An exposed β-strand poses a particular chemical problem for a binder. Its backbone offers hydrogen bonds to almost any other strand, whatever the sequence, so the binder's side chains have to make one alignment preferable by fitting the greasy and charged surfaces on either side. The site here, on an alpha/beta hydrolase from Rhizobium laguerreae, was such a strand, flanked by helices. All structures and binding effects described below were computed, not measured.

The target sequence: MNDVVSAEGFADAHARIAFVGLSQGAIVALDAVASGRWRIGALVSFAGLLPPQRISSASRDTPVLLVHGGRDTTIPATASTLAAAQLGAAGFKVELDIEPGVGHTISSSGAEKALAFLKQTLA

The starting design, an 84-residue minibinder: RRRRPRPLVIIPPGDDLVAVADLARRARRRGFEVFVLPRERPADPSDPRPAEFPAAVLRILGLKRATVERAPDGIPYVVGAEPA

The two are predicted to dock like this:
Amino acid sequence: MNDVVSAEGFADAHARIAFVGLSQGAIVALDAVASGRWRIGALVSFAGLLPPQRISSASRDTPVLLVHGGRDTTIPATASTLAAAQLGAAGFKVELDIEPGVGHTISSSGAEKALAFLKQTLA
Amino acid sequence: RRRRPRPLVIIPPGDDLVAVADLARRARRRGFEVFVLPRERPADPSDPRPAEFPAAVLRILGLKRATVERAPDGIPYVVGAEPA
């Protein structure tokens, strides 16, 4: 019997776990959290997007920070704007930060914003 | 009496390994435990590296331990895991 008790036994440990992804890693993590496959203490997406899907209510307790460079030519920053709107509509707590002069990467300022967010959220 | 574990940051593999390494270094300085996940395949049987699972997914699935190794590019990654 795959025991729901086993999944619940990891709930407290999950509250102290965060995913921080860049580009494809962010897309994987956003998909997993939005679909309900991962219930974790925080998610940070750098330069990601949320694939089209039904968003599960099971994961909406995961706080989400979306960071995106405004000059990103690989994945437009509107991808994070759309993801924020979709997750917010589903009941997630979402913060969005568009960095006007940044391309497809993690800036020093973005990294420090993410770590401050994680410190507050995973405490 | 048990100590509270450090918060864990899982970083999936990405295109910009330098940016990921920099983020991991910053996170460790702030007291986070950090695992950078291995590249999710090898599907190539000529590749001697073992099959890999993200450490956070292993912990969520009830696996207790993962072995971490340093890739040639300097990024630590998970090599193996043990069931609970």
């Amino acid at each position: 019997m795959n025991d729901v008790v086993s999944a619940e036994g990891f709930a407290d440990a999950h509250a102290r776990i965060a995913f921080v992804g860049l580009s494809q890693g962010a897309i994987v993590a956003l998909d997993a959290v939005a679909s309900g496959r991962w219930r974790i203490g925080a998610l940070v997406s750098f330069a990601g997007l949320l694939p089209p899907q039904r968003i599960s209510s099971a994961s909406r307790d995961t706080p989400v920070l979306l960071v995106h460079g405004g000059r990103d030519t690989t994945i437009p920053a509107t991808a994070s704007t759309l993801a924020a709107a979709q997750l917010g509509a589903a009941g997630f707590k979402v913060e969005l930060d568009i960095e006007p002069g940044v391309g497809h990467t993690i800036s020093s300022s973005g990294a420090e914003k993410a770590l401050a967010f994680l410190k507050q959220t995973l405490a | 009496r048990r100590r509270r574990p450090r918060p864990l940051v899982i970083i999936p593999p990405g295109d910009d390994l330098v940016a990921v390494a920099d983020l991991a270094r910053r996170a460790r300085r702030r007291g986070f435990e950090v695992f950078v996940l291995p590249r999710e395949r090898p599907a190539d049987p000529s590749d001697p590296r073992p099959a890999e699972f993200p450490a956070a997914v292993l912990r969520i699935l009830g696996l207790k331990r993962a072995t971490v190794e340093r890739a040639p590019d300097g990024i630590p990654y998970v090599v193996g895991a043990e069931p609970a």

At the start, the binder's first strand paired with the target backbone at R16, A18 and V20, and its first helix lay against the target's A111, E112 and L115. Each new design was compared with the reference, meaning the best design so far, which was initially this one.

The first design replaced F with Y at position 32, F with M at position 53 and A with P at position 56. The binder's F32, in a loop, had rested on the target's L115 and L118, while the other two had no steady contact. These replacements were predicted to render the binder more potent, and the design became the reference.

Y32 kept both leucines, M53 made no steady contact, and P56 met the target's A13. The strand also slid by one residue, so that the binder's V9 took over from I10 in pairing with the target's A18 and V20. That new register may explain the gain, though no single replacement could be credited.

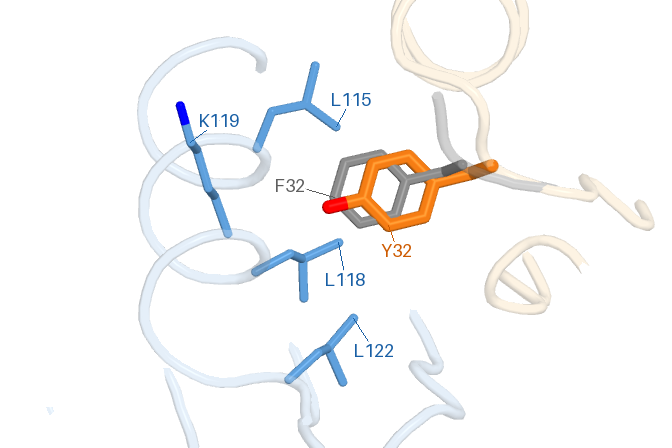
F to Y at position 32 beside the target's L115, L118, K119 and L122, with the old side chain in gray, the new one in orange and target residues in blue. Here and below, any dashes link polar atoms that lie close in one sampled model; the text goes by what most predictions agree on, which may be fewer bonds.

Next came Y to L at position 32, V to M at position 57 and L to W at position 61. Y32 had covered the target's leucine pair, and in the binder's second helix, V57 had touched the target's I17 and L61 its F19 and W38. With these replacements, the binder was expected to bind less tightly. L32 only grazed L115, M57 lost I17, and W61 kept F19 but lost W38. All three remained hydrophobic, which suggested that shape mattered as well as greasiness.

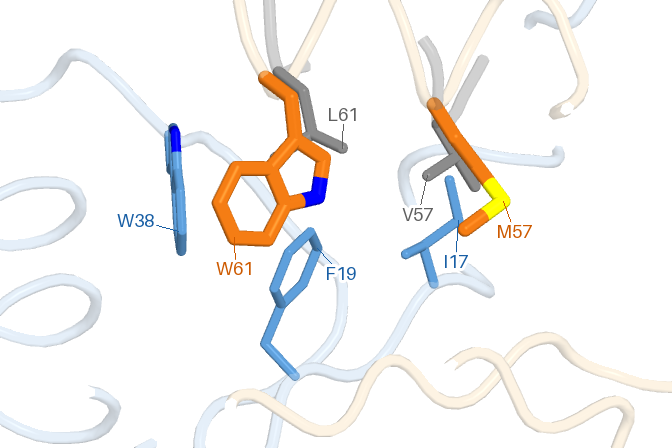
L to W at position 61 and V to M at position 57, with the target's I17, F19 and W38.

Another design combined P to L at position 13, Y to F at position 32 and I to E at position 60. P13 had touched the target's L22, Y32 its L115 and L118, and I60 had nestled among its H14, I17, F19, W38 and I40. The computed effect on binding was strongly unfavorable. The pose shifted, and although L13 and F32 kept their predecessors' partners, E60 had no steady contact. The likeliest culprit was the glutamate, since a carboxylate pays dearly to leave water for a largely hydrophobic patch.

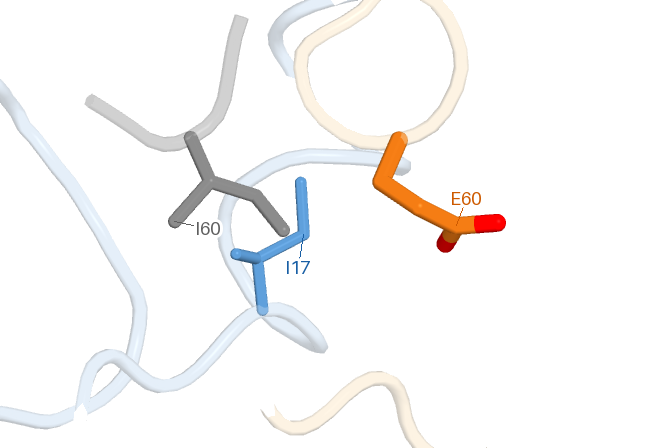
I to E at position 60 near the target's I17, with the old binder laid onto the new pose.

V to N at position 9 came with V to I at position 20 and R to K at position 59. The binder's V9 had paired with the target's A18 and V20 and leaned on F19, while its own V20 had touched the target's L22, and R59 the target's F10. Engagement with the target likely remained steady, and the reference stood. N9 preserved the pairing and added a hydrogen bond to the A18 backbone, I20 stayed on L22, and K59 lost F10. A small, neutral polar side chain seemed acceptable at position 9, perhaps because the backbone did much of the work.

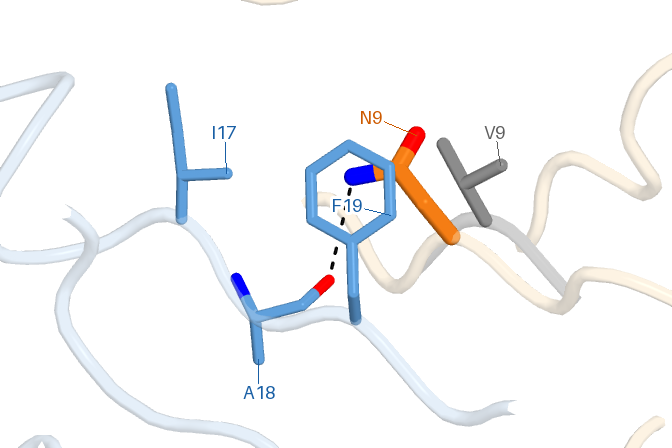
V to N at position 9, with the target's I17, A18 and F19.

The following design carried V to F at position 9, V to A at position 20 and L to D at position 23. Besides V9's strand pairing, this involved two contacts from the first helix: the binder's V20 with the target's L22, and L23 with the target's V20 and A111. The replacements were predicted to render the binder far less potent. No reliable pose emerged, so there were no new contacts to read. Crowding in the strand, lost packing at position 20 and a charge on a greasy surface were all plausible causes.

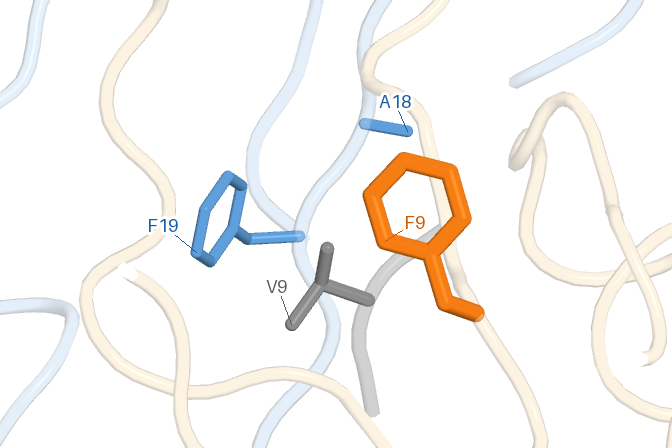
V to F at position 9 by the target's A18 and F19, with the variant laid onto the earlier design's pose.

I to V at position 11 was paired with S to E at position 46. I11 had formed backbone hydrogen bonds with the target's V20 and L22 and touched G25 and W38, whereas S46 had no steady partner. The binder was expected to bind about as tightly as the reference, which was retained. V11 reproduced those contacts and E46 added none. Valine is β-branched like isoleucine and suits a strand, so the missing carbon apparently mattered little.

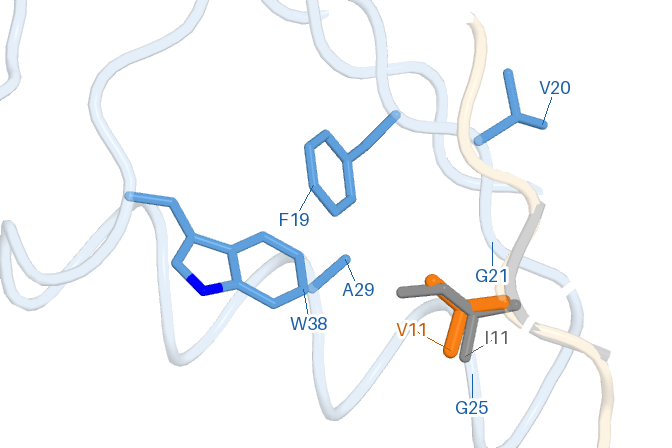
I to V at position 11, with the target's F19, V20, G25 and W38.

Then came V to D at position 9 and R to L at position 26. V9 had sat in the paired strand against the target's F19, and R26 had made a hydrogen bond to its S108 and a salt bridge to E112. The predicted effect on binding was strongly unfavorable, and the complex could not be modelled with confidence. Leucine can make neither of arginine's polar interactions, and aspartate brings a charge that the tolerated asparagine lacked. Either could have been responsible.

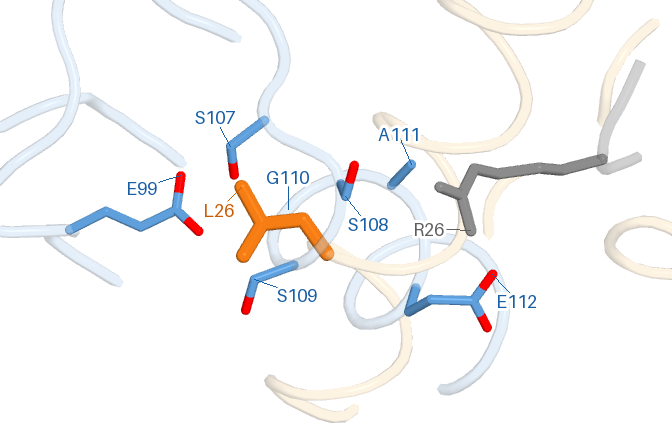
R to L at position 26 near the target's S108, A111 and E112, with the variant laid onto the earlier design's pose.

R to H at position 3 accompanied P to T at position 7. R3 had been near the target's like-charged R16, and P7 had touched I17 and hydrogen-bonded to the A18 backbone. Engagement likely held steady, leaving the reference in place. H3 had no steady contact, and T7 lost I17 but paired with both R16 and A18. Threonine has the backbone NH that proline lacks, and the added pairing may have offset the lost packing.

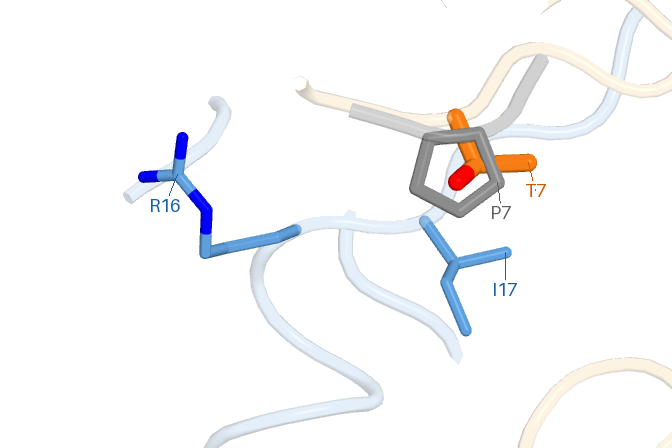
P to T at position 7, with the target's R16 and I17.

The next replacements were D to E at position 16 and P to N at position 76, neither of which had steadily touched the target in the reference. They were predicted to render the binder more potent, and both were carried forward. Neither new residue made a steady contact either. The binder's R26 gained some packing against the target's E112, but that had also happened in the neutral design containing N9, so the contacts did not explain the gain.

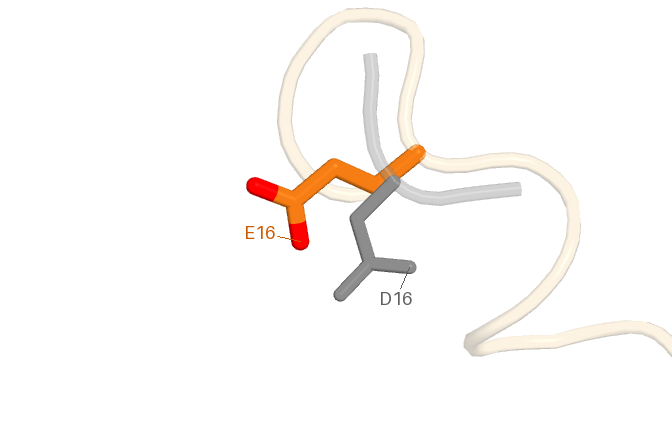
D to E at position 16, with no target residue close enough to be drawn.

P to N at position 5 was tried with L to M at position 61. P5 had only brushed the target's R16, while L61 had lain against F19 and W38. This binder was expected to bind less tightly. N5 was similarly peripheral, the binder's R4 lost its backbone hydrogen bond to R16, and M61 touched only F19. Both replacements of L61 had now lost W38 in designs that fared worse, hinting that leucine best spanned the two rings, though neither was tested alone.

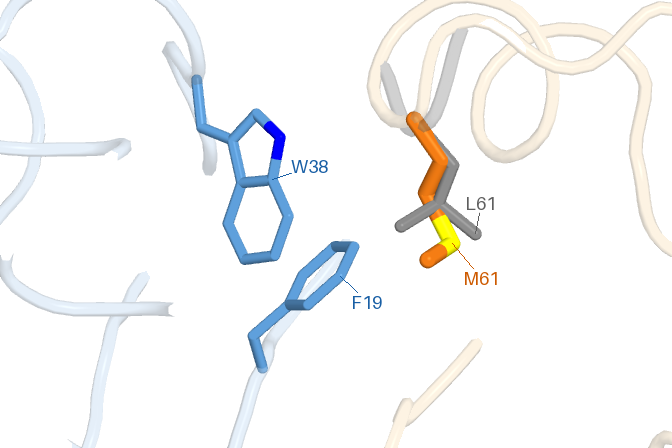
L to M at position 61, with the target's F19 and W38.

One design joined R to K at position 26, R to L at position 30 and P to R at position 56. R26 and R30 had each formed a salt bridge with the target's E112 and touched L115, R26 had also bonded to S108, and P56 had rested on A13. The computed verdict on binding was unfavorable. K26 kept its hydrogen bond and salt bridge, but L30 retained only L115, and R56 touched I17 while approaching the target's R16. Giving up an attraction and adding a repulsion probably both cost something.

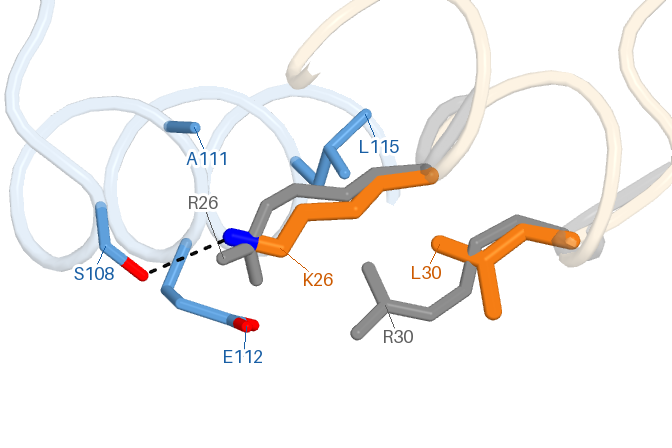
R to K at position 26 and R to L at position 30, with the target's S108, A111, E112 and L115.

R to K at position 6 went with L to M at position 8. R6 had lain along the target's R16 and L122 and hydrogen-bonded to the A123 backbone, and L8 had packed against A18, F19, V20 and L118. Engagement likely faded sharply. K6 scarcely reached R16, while M8 paired with R16 and A18 and the binder's I10 returned to A18. The strand had slipped back toward its starting register, suggesting that these conservative-looking replacements removed side chains that helped fix the alignment.

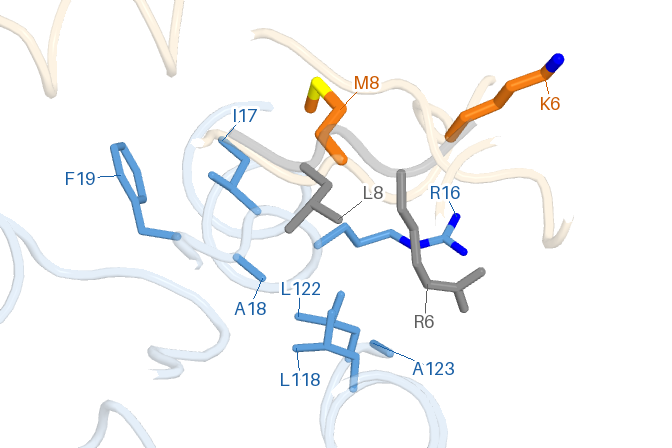
L to M at position 8 and R to K at position 6, with the target's R16, A18, F19, L118, L122 and A123.

R to M at position 1 and P to A at position 38 altered two loop residues with no steady target contact. The pair was predicted to render the binder more potent, and this design became the reference. M1 and A38 also lacked steady partners, so the contacts offered no explanation. An effect on the binder's own fold was conceivable.

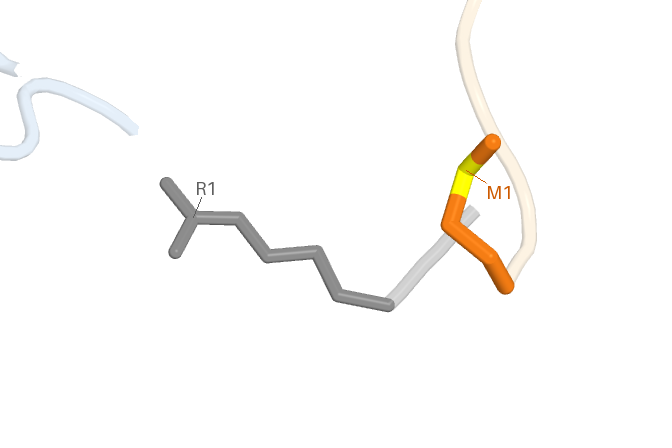
R to M at position 1, with the old binder laid onto the new pose and no target residue close enough to be drawn.

V to Y at position 9 was combined with I to R at position 60. V9 had paired with the target strand beside F19, and I60 had occupied the patch formed by H14, I17, F19, W38 and I40. The binder was expected to bind much less tightly. Y9 kept the pairing and reached I17, which the binder's P7 lost. R60 hydrogen-bonded to H14 but gave up I17 and F19. Charges of both signs at position 60 had now accompanied large predicted losses, as had both aromatics at position 9, so the blame could not be divided.

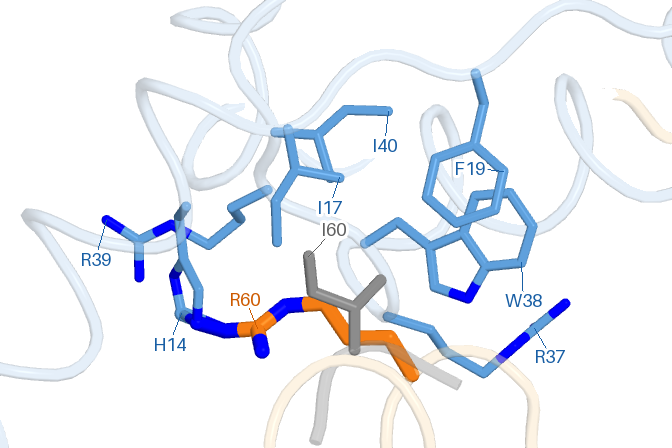
I to R at position 60, with the target's H14, I17, F19, W38 and I40.

A further design made L to I at position 8, A to L at position 19 and S to R at position 46. L8 had touched the target's A18, F19, V20 and L118, A19 had skimmed its L22 and I106, and S46 had no steady contact. The predicted effect on binding was neutral, and the reference stayed. I8 kept only L118, and R46 found no partner. However, L19 settled onto the target's L22 and the binder's L23 reached I106, so better helix packing may have compensated for the strand's losses.

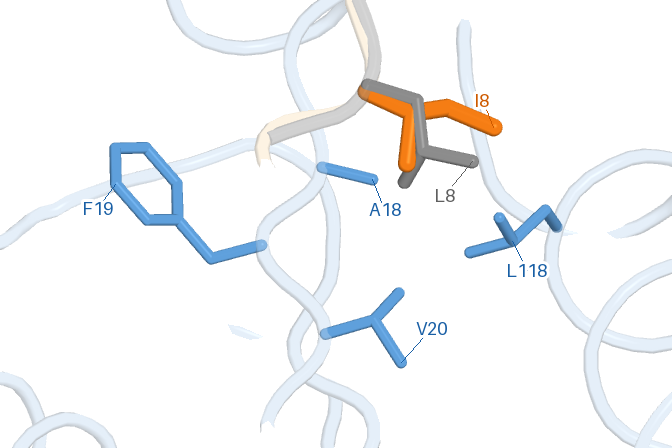
L to I at position 8, with the target's A18, F19, V20 and L118.

P to I at position 7 came with A to M at position 27. P7 had touched the target's I17 and bonded to the A18 backbone, and A27 had only just reached L115. Engagement likely weakened greatly. M27 packed against L115, but the pose shifted: I7 lay on the target's V20, and the binder's R6 paired with R16. Since threonine had been tolerated at position 7, losing proline seemed an insufficient explanation. The greasier isoleucine may have favored another register, or methionine may have crowded the helix.

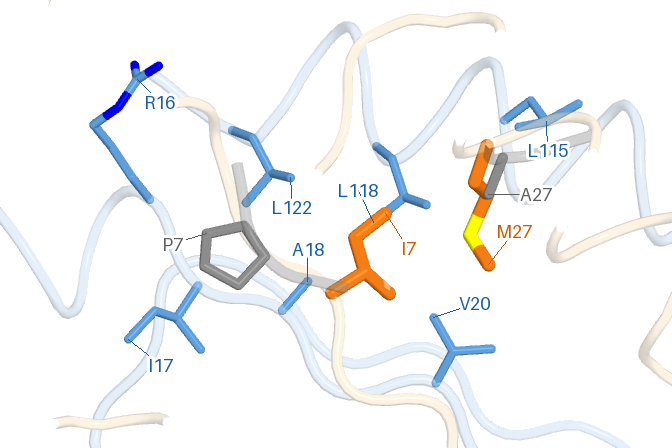
P to I at position 7 and A to M at position 27, with the target's R16, I17, A18, V20, L115 and L118.

The best design overall was the reference that introduced M1 and A38, which also carried E16, Y32, M53, P56 and N76. It had a confidently modelled interface and was predicted to bind far better than the start.

Its sequence: MRRRPRPLVIIPPGDELVAVADLARRARRRGYEVFVLARERPADPSDPRPAEMPAPVLRILGLKRATVERAPDGINYVVGAEPA

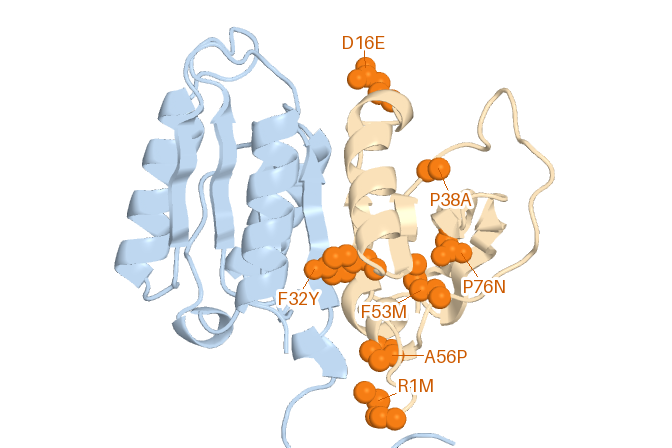
The final complex, with the target in pale blue, the binder in pale orange and side chains that differ from the start as orange spheres.

The predictions favored a binder strand held in one register, with positions 7, 9 and 11 pairing with the target's A18, V20 and L22. Proline or threonine suited position 7, valine or asparagine position 9, and isoleucine or valine position 11. Arginine at position 6 and a branched hydrophobic residue at position 8 appeared to support that alignment.

On one side of the strand, the models favored V57, I60 and L61 against the target's I17, F19 and W38. On the other, they favored L23 against the target's V20 and A111, an aromatic ring at position 32 over L115 and L118, and positive charges at positions 26 and 30 facing E112. Because replacements came in groups, the warnings remained inferences, but the predictions argued against charge at positions 9, 23 and 60, aromatic bulk at position 9, giving up the salt bridges to E112, and replacements that pulled the strand out of this register.